A phenylalanine juts from a helix at a site otherwise rich in acidic side chains. It belongs to the target, a DUF1493 family protein from Capnocytophaga, and the binder facing it is a 124-residue nanobody. Every structure and binding outcome here is computed, not measured.

Target sequence: MREELQQLIEKFVGKEAFSSQTALNKELHIEGDDAEDLLVAFSEAFEVDISDFPFDDYFYSESKVPYLWFIKFLGLGKEKKPFYIYQLETAIKIKRLL

Starting nanobody: QVQLVETGGGLVQPGGSLRLSCTASGFIISFAHMNWVRQAPGKGLEWLSLIKGGGGETSYADSVKGRFTISRDNAKNTLYLQMNSLQPDDTAVYFCARSAPNSTAESIDALDHWGQGTQVTVSS

Co-folded model of the target and the binder:
Amino acid sequence: MREELQQLIEKFVGKEAFSSQTALNKELHIEGDDAEDLLVAFSEAFEVDISDFPFDDYFYSESKVPYLWFIKFLGLGKEKKPFYIYQLETAIKIKRLL
Amino acid sequence: QVQLVETGGGLVQPGGSLRLSCTASGFIISFAHMNWVRQAPGKGLEWLSLIKGGGGETSYADSVKGRFTISRDNAKNTLYLQMNSLQPDDTAVYFCARSAPNSTAESIDALDHWGQGTQVTVSS
């Protein structure tokens, strides 16, 4: 993992350990505005186009973040795909996040 | 699917003001570079303004600089064009459009998704 990418992610997760195989949403619980801010910062820092990224397939909107435990308890939440850090590494190589 | 819908056009007197809106669906507006374009009667398409994704740096064609202001509201997923000091030569169909991937070119050829447009008529 590039040092610059690790430093970027650390701004959002703090002291938690992570690797390329760590899921930002499923394991580090990055959602809502934090997820949007991370991807914007990533796009700017690495010159990666994120305009076509299917955000809703991976992350909950900010309005749902306070209720995620309750939504999941009731079985009502849309199933989200895991978003792995290696997807960011790939996006740097091809200059697009898909 | 990506969809852009313009609203806010209409009839306005010379010297007047109008604010156009463009609601985006199928993508997050702050993830993309967004543009305004117009087509006056009997003329070709004219690029007017760009707002970059992320930090929102803006640029303008010389023909509208100082009179028009591009902005967006990320919470509403909506792009705006504030048009002041309107003149008859500003009469046109106005389109919002999304830039092609990795393009910040200030040109019509760099746009991959378009709205259907809204008519602005400036007449006394």

Numbering is sequential along each chain, with no antibody scheme. At the start, binder I28 and F31 in CDR1, the first binding loop, both rest on that phenylalanine, target F55. In CDR3, binder R98 forms a salt bridge with target D52. All mutations are in the binder, and each variant is built on the template, the best design so far.

The first variant pairs S30Y in CDR1 with G53Q in CDR2. The serine only grazes target V40, and the glycine target E44. With these mutations, the binder is predicted to grip far better. Y30 lies against target E36 and V40 and hydrogen-bonds to D37, while Q53 hydrogen-bonds to target S43. Binder P101 shifts from target R96 to D49, and binder G55 loses a backbone hydrogen bond to target E44. The larger side chains probably fill unused space, though neither can take sole credit. Both carry forward into the template.

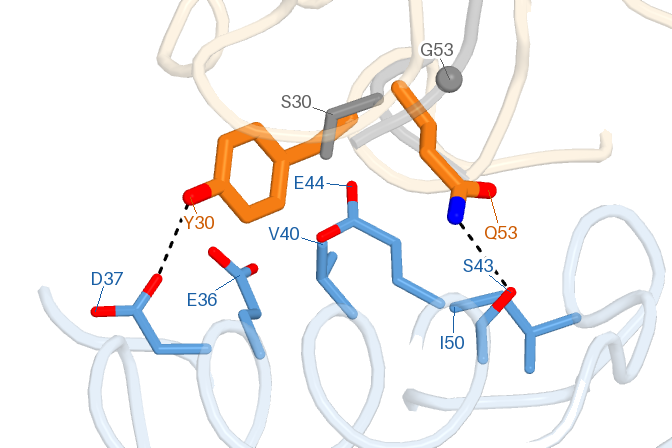
S30Y and G53Q near target E36, D37, V40 and S43, with old side chains gray, new ones orange and target residues blue. Throughout, dashed lines are the polar contacts of just the one model drawn; some don't hold up in repeat predictions, and the text doesn't count them.

Next come F31K and R98N. F31 nestles among target E36, L39, V40, I50 and F55, while R98 touches target S51 and pairs with D52. In this variant, the predicted hold is far weaker. No reliable binding arrangement emerges, plausibly because a charge enters a greasy patch just as a salt bridge disappears.

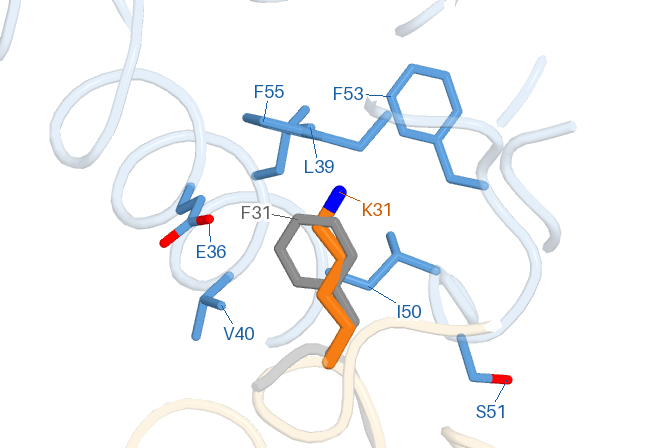
F31K laid onto the template's pose, among target L39, V40, I50 and F55.

Y30T replaces the ring spanning target E36, D37 and V40, and P101G removes the proline resting on target D49. Against the template, the pair likely loses on binding by a wide margin. Both new residues hardly reach the target, and binder N102 moves its hydrogen bond from the backbone of target D49 to that of V48. Threonine seems too short to stand in for tyrosine, although the glycine's share is not isolated.

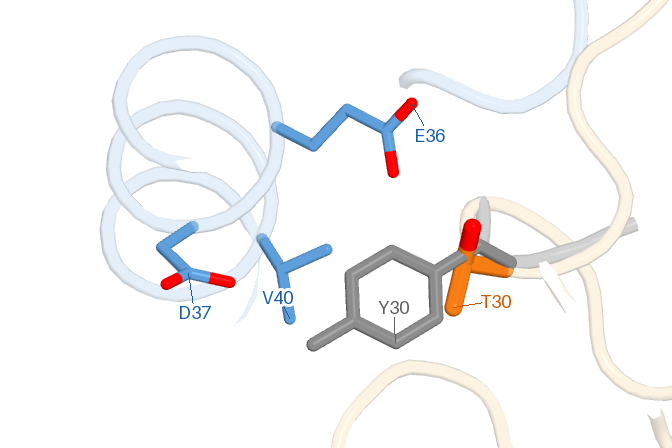
Y30T beside target E36, D37 and V40.

Y30N changes the same tyrosine, while N102S shortens a residue that leans on target D49 and hydrogen-bonds to its backbone. With these two, the modelled grip is far worse. N30 merely brushes target E36 and V40, with no bond to D37, and S102 scarcely meets target D49. A polar group apparently helps little without the reach to find its partner.

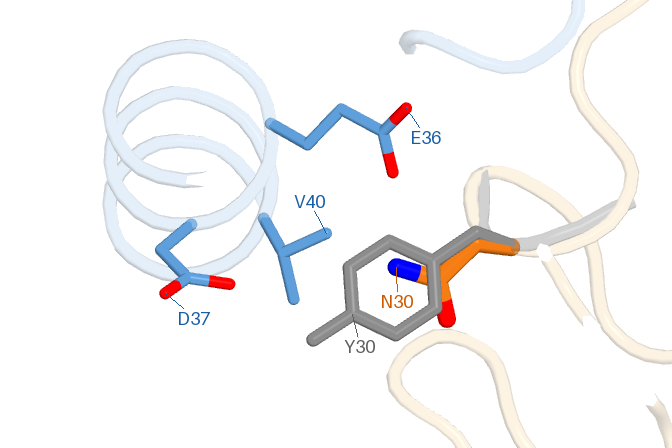
Y30N facing target E36, D37 and V40.

F31S and R98H alter the ring beside target I50 and F55 and the arginine paired with target D52. Here the computed hold is much weaker, and the binder cannot be placed with confidence. Serine offers little nonpolar surface, and histidine is shorter than arginine and mostly neutral, so both interactions probably suffer.

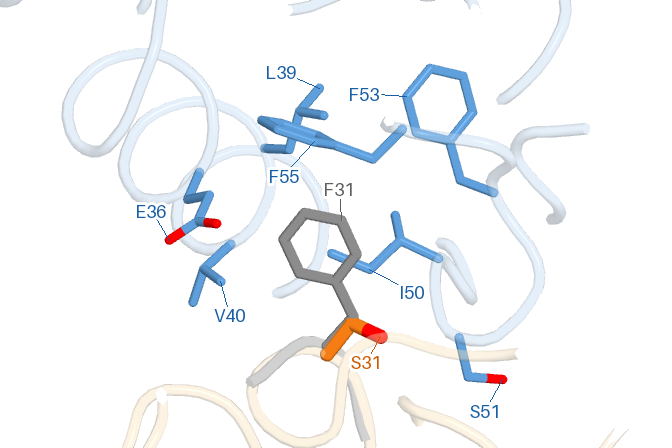
F31S overlaid on the template's pose, with target L39, V40, I50 and F55.

I28L and F31L put leucine at both positions that touch target F55. Against the template, this variant likely ties on binding, and it is not carried forward. L28 still meets target F55, while L31 keeps target I50 and F55 but gives up E36, L39 and V40. Preserving the hydrophobic contact with the first two may be enough.

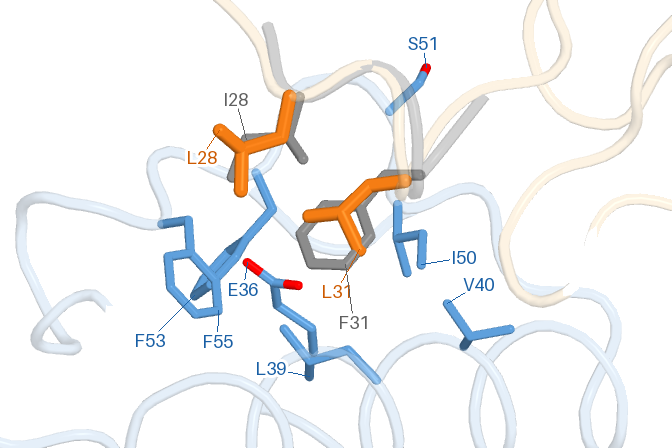
I28L and F31L near target L39, V40, I50 and F55.

F31L now comes with Q53R, changing the ring in the hydrophobic patch and the glutamine bonded to target S43. With this pair, the binder is expected to grip worse. L31 retains only target I50. R53 keeps the bond to target S43 and presses against S43 and I50, and binder R98 gains a hydrogen bond to the backbone of target S51. The leucine's lost contact with target F55 could be responsible, as could the cost of holding a charge beside target I50.

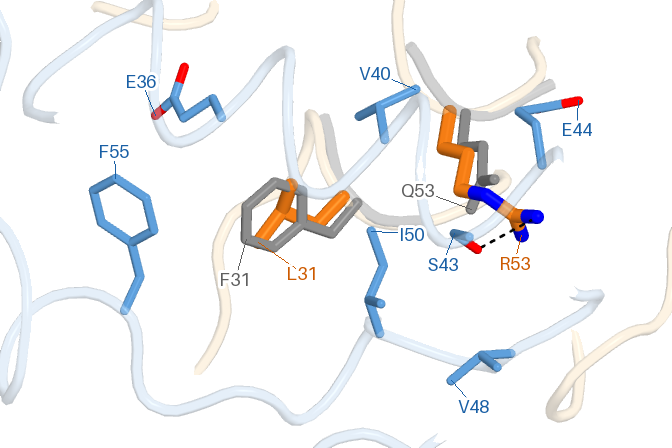
F31L and Q53R with target S43, E44, I50 and F55.

F31G and R98S exchange the ring on target F55 and the partner of target D52 for very small residues. In this variant, the predicted hold is far weaker, with no trustworthy pose. Glycine has no side chain to bury and serine no charge to pair, which probably removes two anchors together.

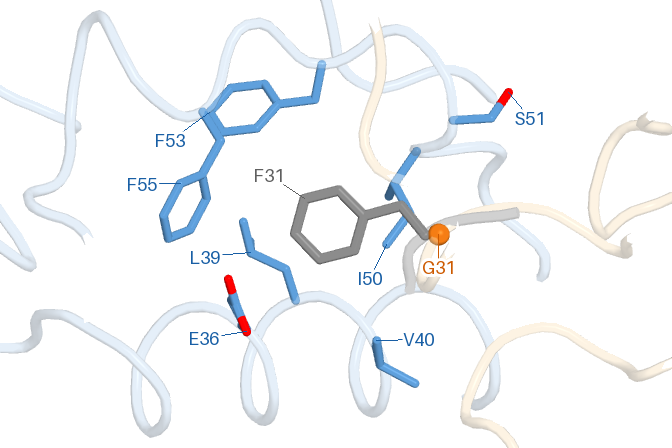
F31G placed on the template's pose, among target L39, V40, I50 and F55.

Q53Y and N102F put aromatic rings in place of the amides that hydrogen-bond to target S43 and the backbone of target D49. Against the template, they likely lose heavily on binding. The binder's position is too uncertain to read contacts from. Rigid rings may fit poorly here, and phenylalanine's side chain cannot make asparagine's hydrogen bonds.

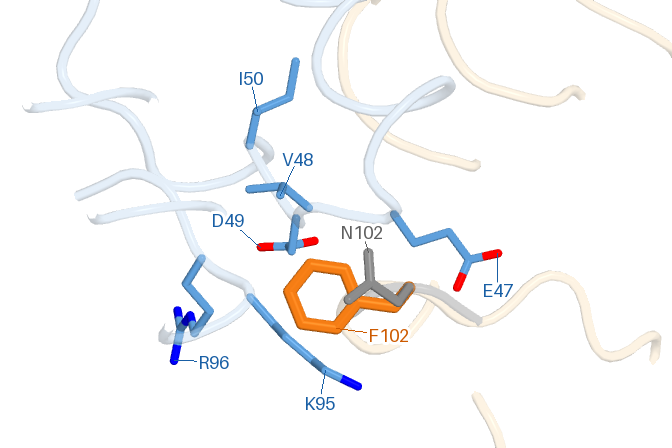
N102F laid onto the template's pose, near target E47, V48 and D49.

F31Y adds a hydroxyl to the ring lying against target L39, V40 and I50, and A32M enlarges a CDR1 residue that skims target S51. With both, the computed grip is far worse, and no dependable complex results. A hydroxyl buried without a partner would be costly, but crowding by methionine is also plausible.

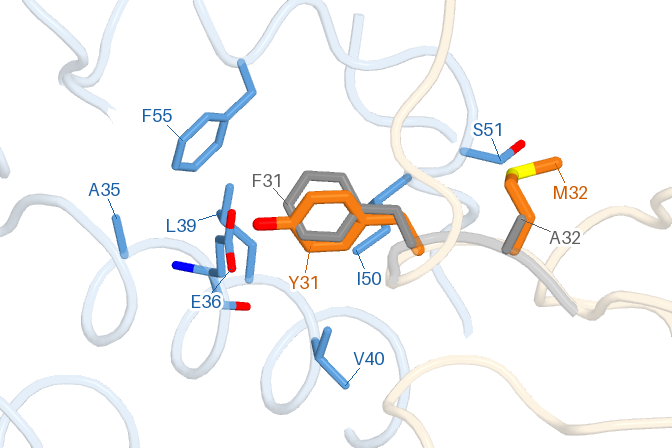
F31Y and A32M on the template's pose, with target L39, I50, S51 and F55.

R98H and N102E change the CDR3 residues that engage target D52 and D49, respectively. This variant's modelled hold is much weaker. There is no reliable pose to inspect, but removing a positive charge and adding a negative one probably suits this acidic loop badly.

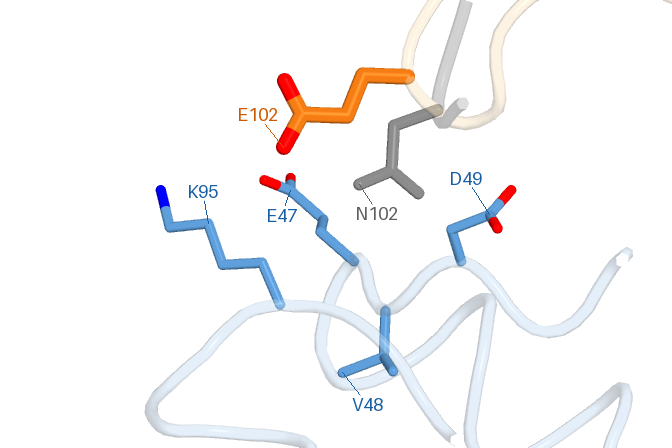
N102E overlaid on the template's pose, beside target E47, V48, D49 and K95.

A32F and G54E enlarge two small residues that lightly touch target S51 and V40, respectively. Against the template, the pair likely loses by a large margin, and its placement is unresolved. The ring may lack room, and the glutamate may be repelled by the target's acidic helix.

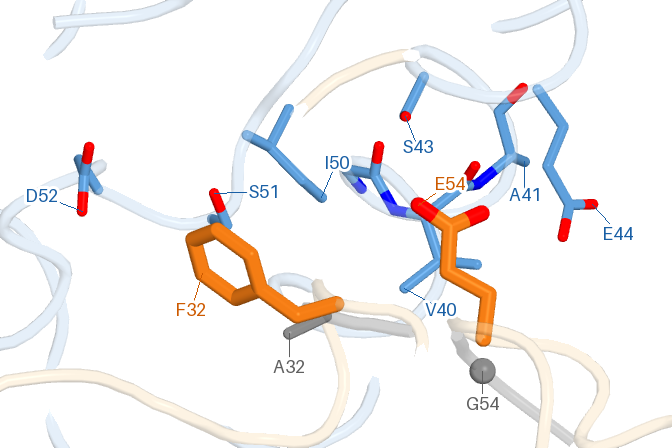
A32F and G54E placed on the template's pose, near target V40, E44, S51 and D52.

Y30F removes the hydroxyl from the tyrosine bonded to target D37, and G54A adds a methyl group where glycine grazes target V40. With these mutations, the predicted grip is far worse, and no convincing pose is available to explain it. The hydrogen bond may matter greatly, or CDR2 may need glycine's small size and backbone freedom.

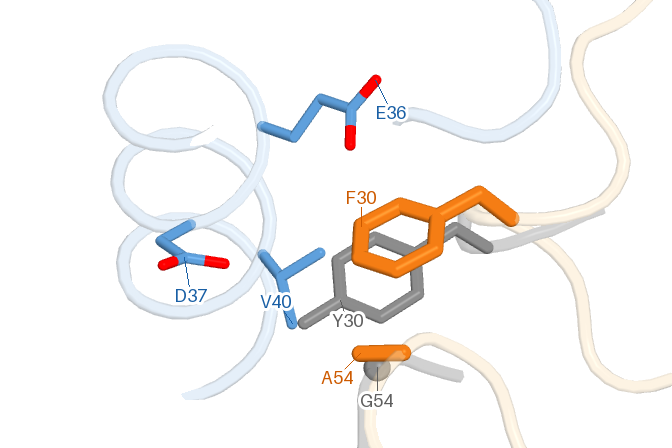
Y30F and G54A with target E36, D37 and V40.

Q53L replaces the glutamine bonded to target S43, and P101G the proline against target D49. In this variant, the predicted hold is stronger. L53 settles against target E44 and I50, while G101 only brushes target D49. Binder N102 gives up its contact and hydrogen bond with target D49 and leans on E47. Nonpolar packing by leucine may outweigh the lost bonds, or glycine may let CDR3 sit more comfortably. Both mutations join the template.

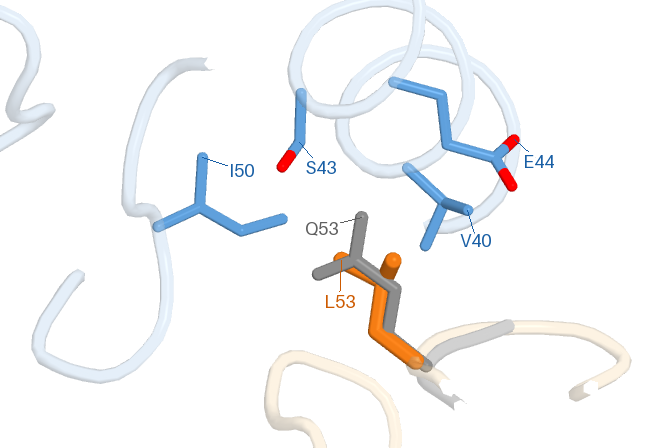
Q53L among target V40, S43, E44 and I50.

On this template, G54Y and G101R replace glycines that hardly contact target V40 and D49. The pair likely loses on binding, and by a lot. Y54 covers target V40, A41 and E44, but binder L53 loses target E44 and binder N102 loses target E47. R101 lies against target R96, bringing two positive charges together. Repulsion and disturbed neighbors probably cost more than the new ring contributes.

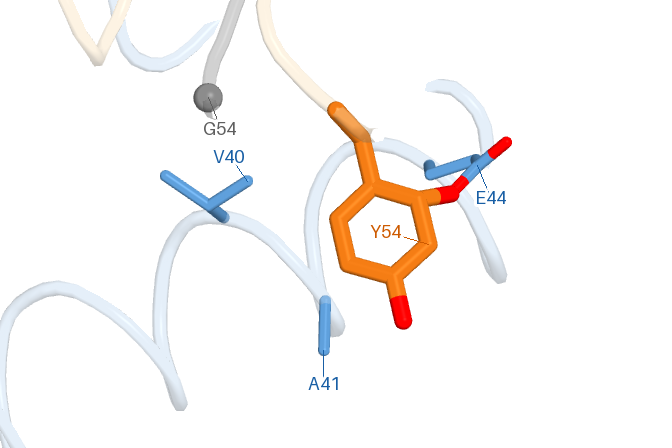
G54Y beside target V40, A41 and E44.

I28M changes a contact with target F55, and L53Y replaces the leucine on target E44 and I50. With these two, the binder is expected to grip far worse. M28 keeps target F55 and adds E36. Y53 contacts target V40, S43 and E44, hydrogen-bonding to S43 and the E44 backbone, but leaves I50. Binder N102 trades target E47 for a bond to the V48 backbone. The added contacts do not explain the drop, though a bulky ring turned away from target I50 might.

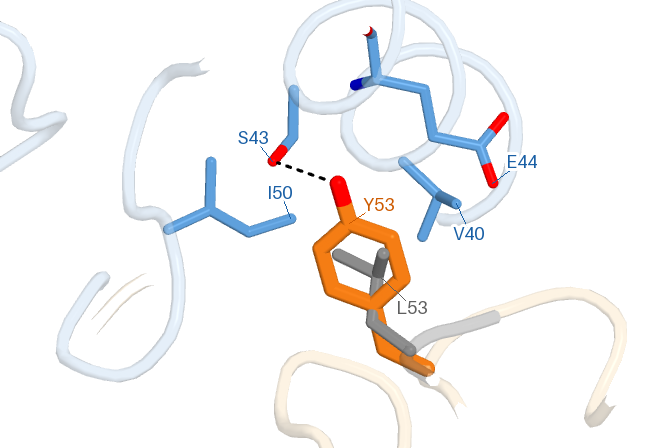
L53Y near target V40, S43, E44 and I50.

L53R again replaces the leucine on target E44 and I50, while E57T alters a CDR2 residue with no consistent target contact. In this variant, the computed hold is weaker. R53 touches and hydrogen-bonds to target S43 and forms a salt bridge with E44, and T57 remains unengaged. Binder N102 shifts its packing from target E47 to D49 and bonds to the E47 backbone. The salt bridge may not repay the cost of stripping water from the charges, though an indirect effect of E57T is possible.

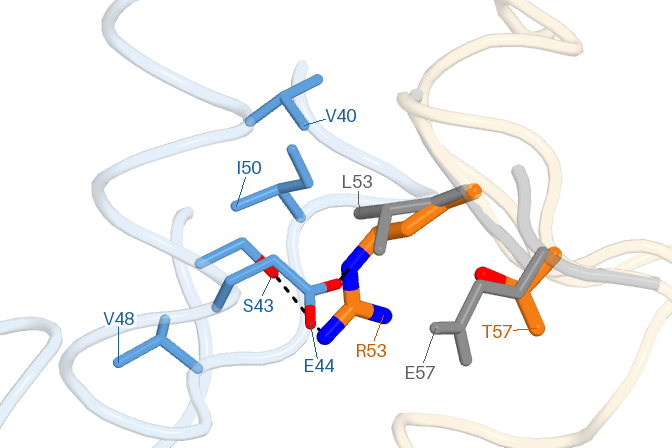
L53R and E57T with target S43, E44, V48 and I50.

The best design overall carries S30Y, G53L and P101G. It is predicted to bind far better than the start, with moderate confidence in the modelled interface.

Final nanobody: QVQLVETGGGLVQPGGSLRLSCTASGFIIYFAHMNWVRQAPGKGLEWLSLIKLGGGETSYADSVKGRFTISRDNAKNTLYLQMNSLQPDDTAVYFCARSAGNSTAESIDALDHWGQGTQVTVSS

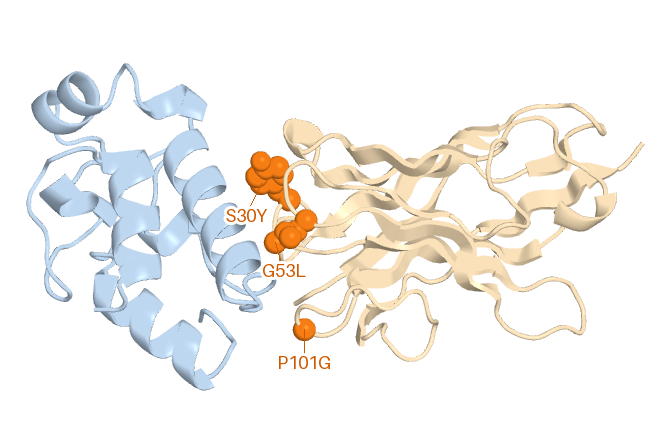
The whole final complex, with the target pale blue, the binder pale orange and side chains that differ from the start as orange spheres.

The predictions favor a binder that covers this acidic site's hydrophobic patch and places polar partners around it. In CDR1, that means a hydrophobic residue at 28 against target F55, tyrosine at 30 to lie on target V40 and bond to D37, and phenylalanine at 31 among target L39, V40, I50 and F55. Leucine at 31 holds level only in the variant that also has I28L. In CDR2, leucine at 53, reaching target I50, fares best, in combination with glycine at 101. In CDR3, the favored designs keep arginine at 98 for target D52 and asparagine at 102 along the target loop from E47 to D49.

The predictions disfavor short side chains at binder position 30, polar or tiny ones at 31, enlargement at 32 or 54, and tyrosine or arginine at 53. They also argue against losing the charge at 98, putting a positive charge at 101 near target R96, or placing an acid or a ring at 102. Because every variant changes two residues, each of these preferences is an inference from pairs.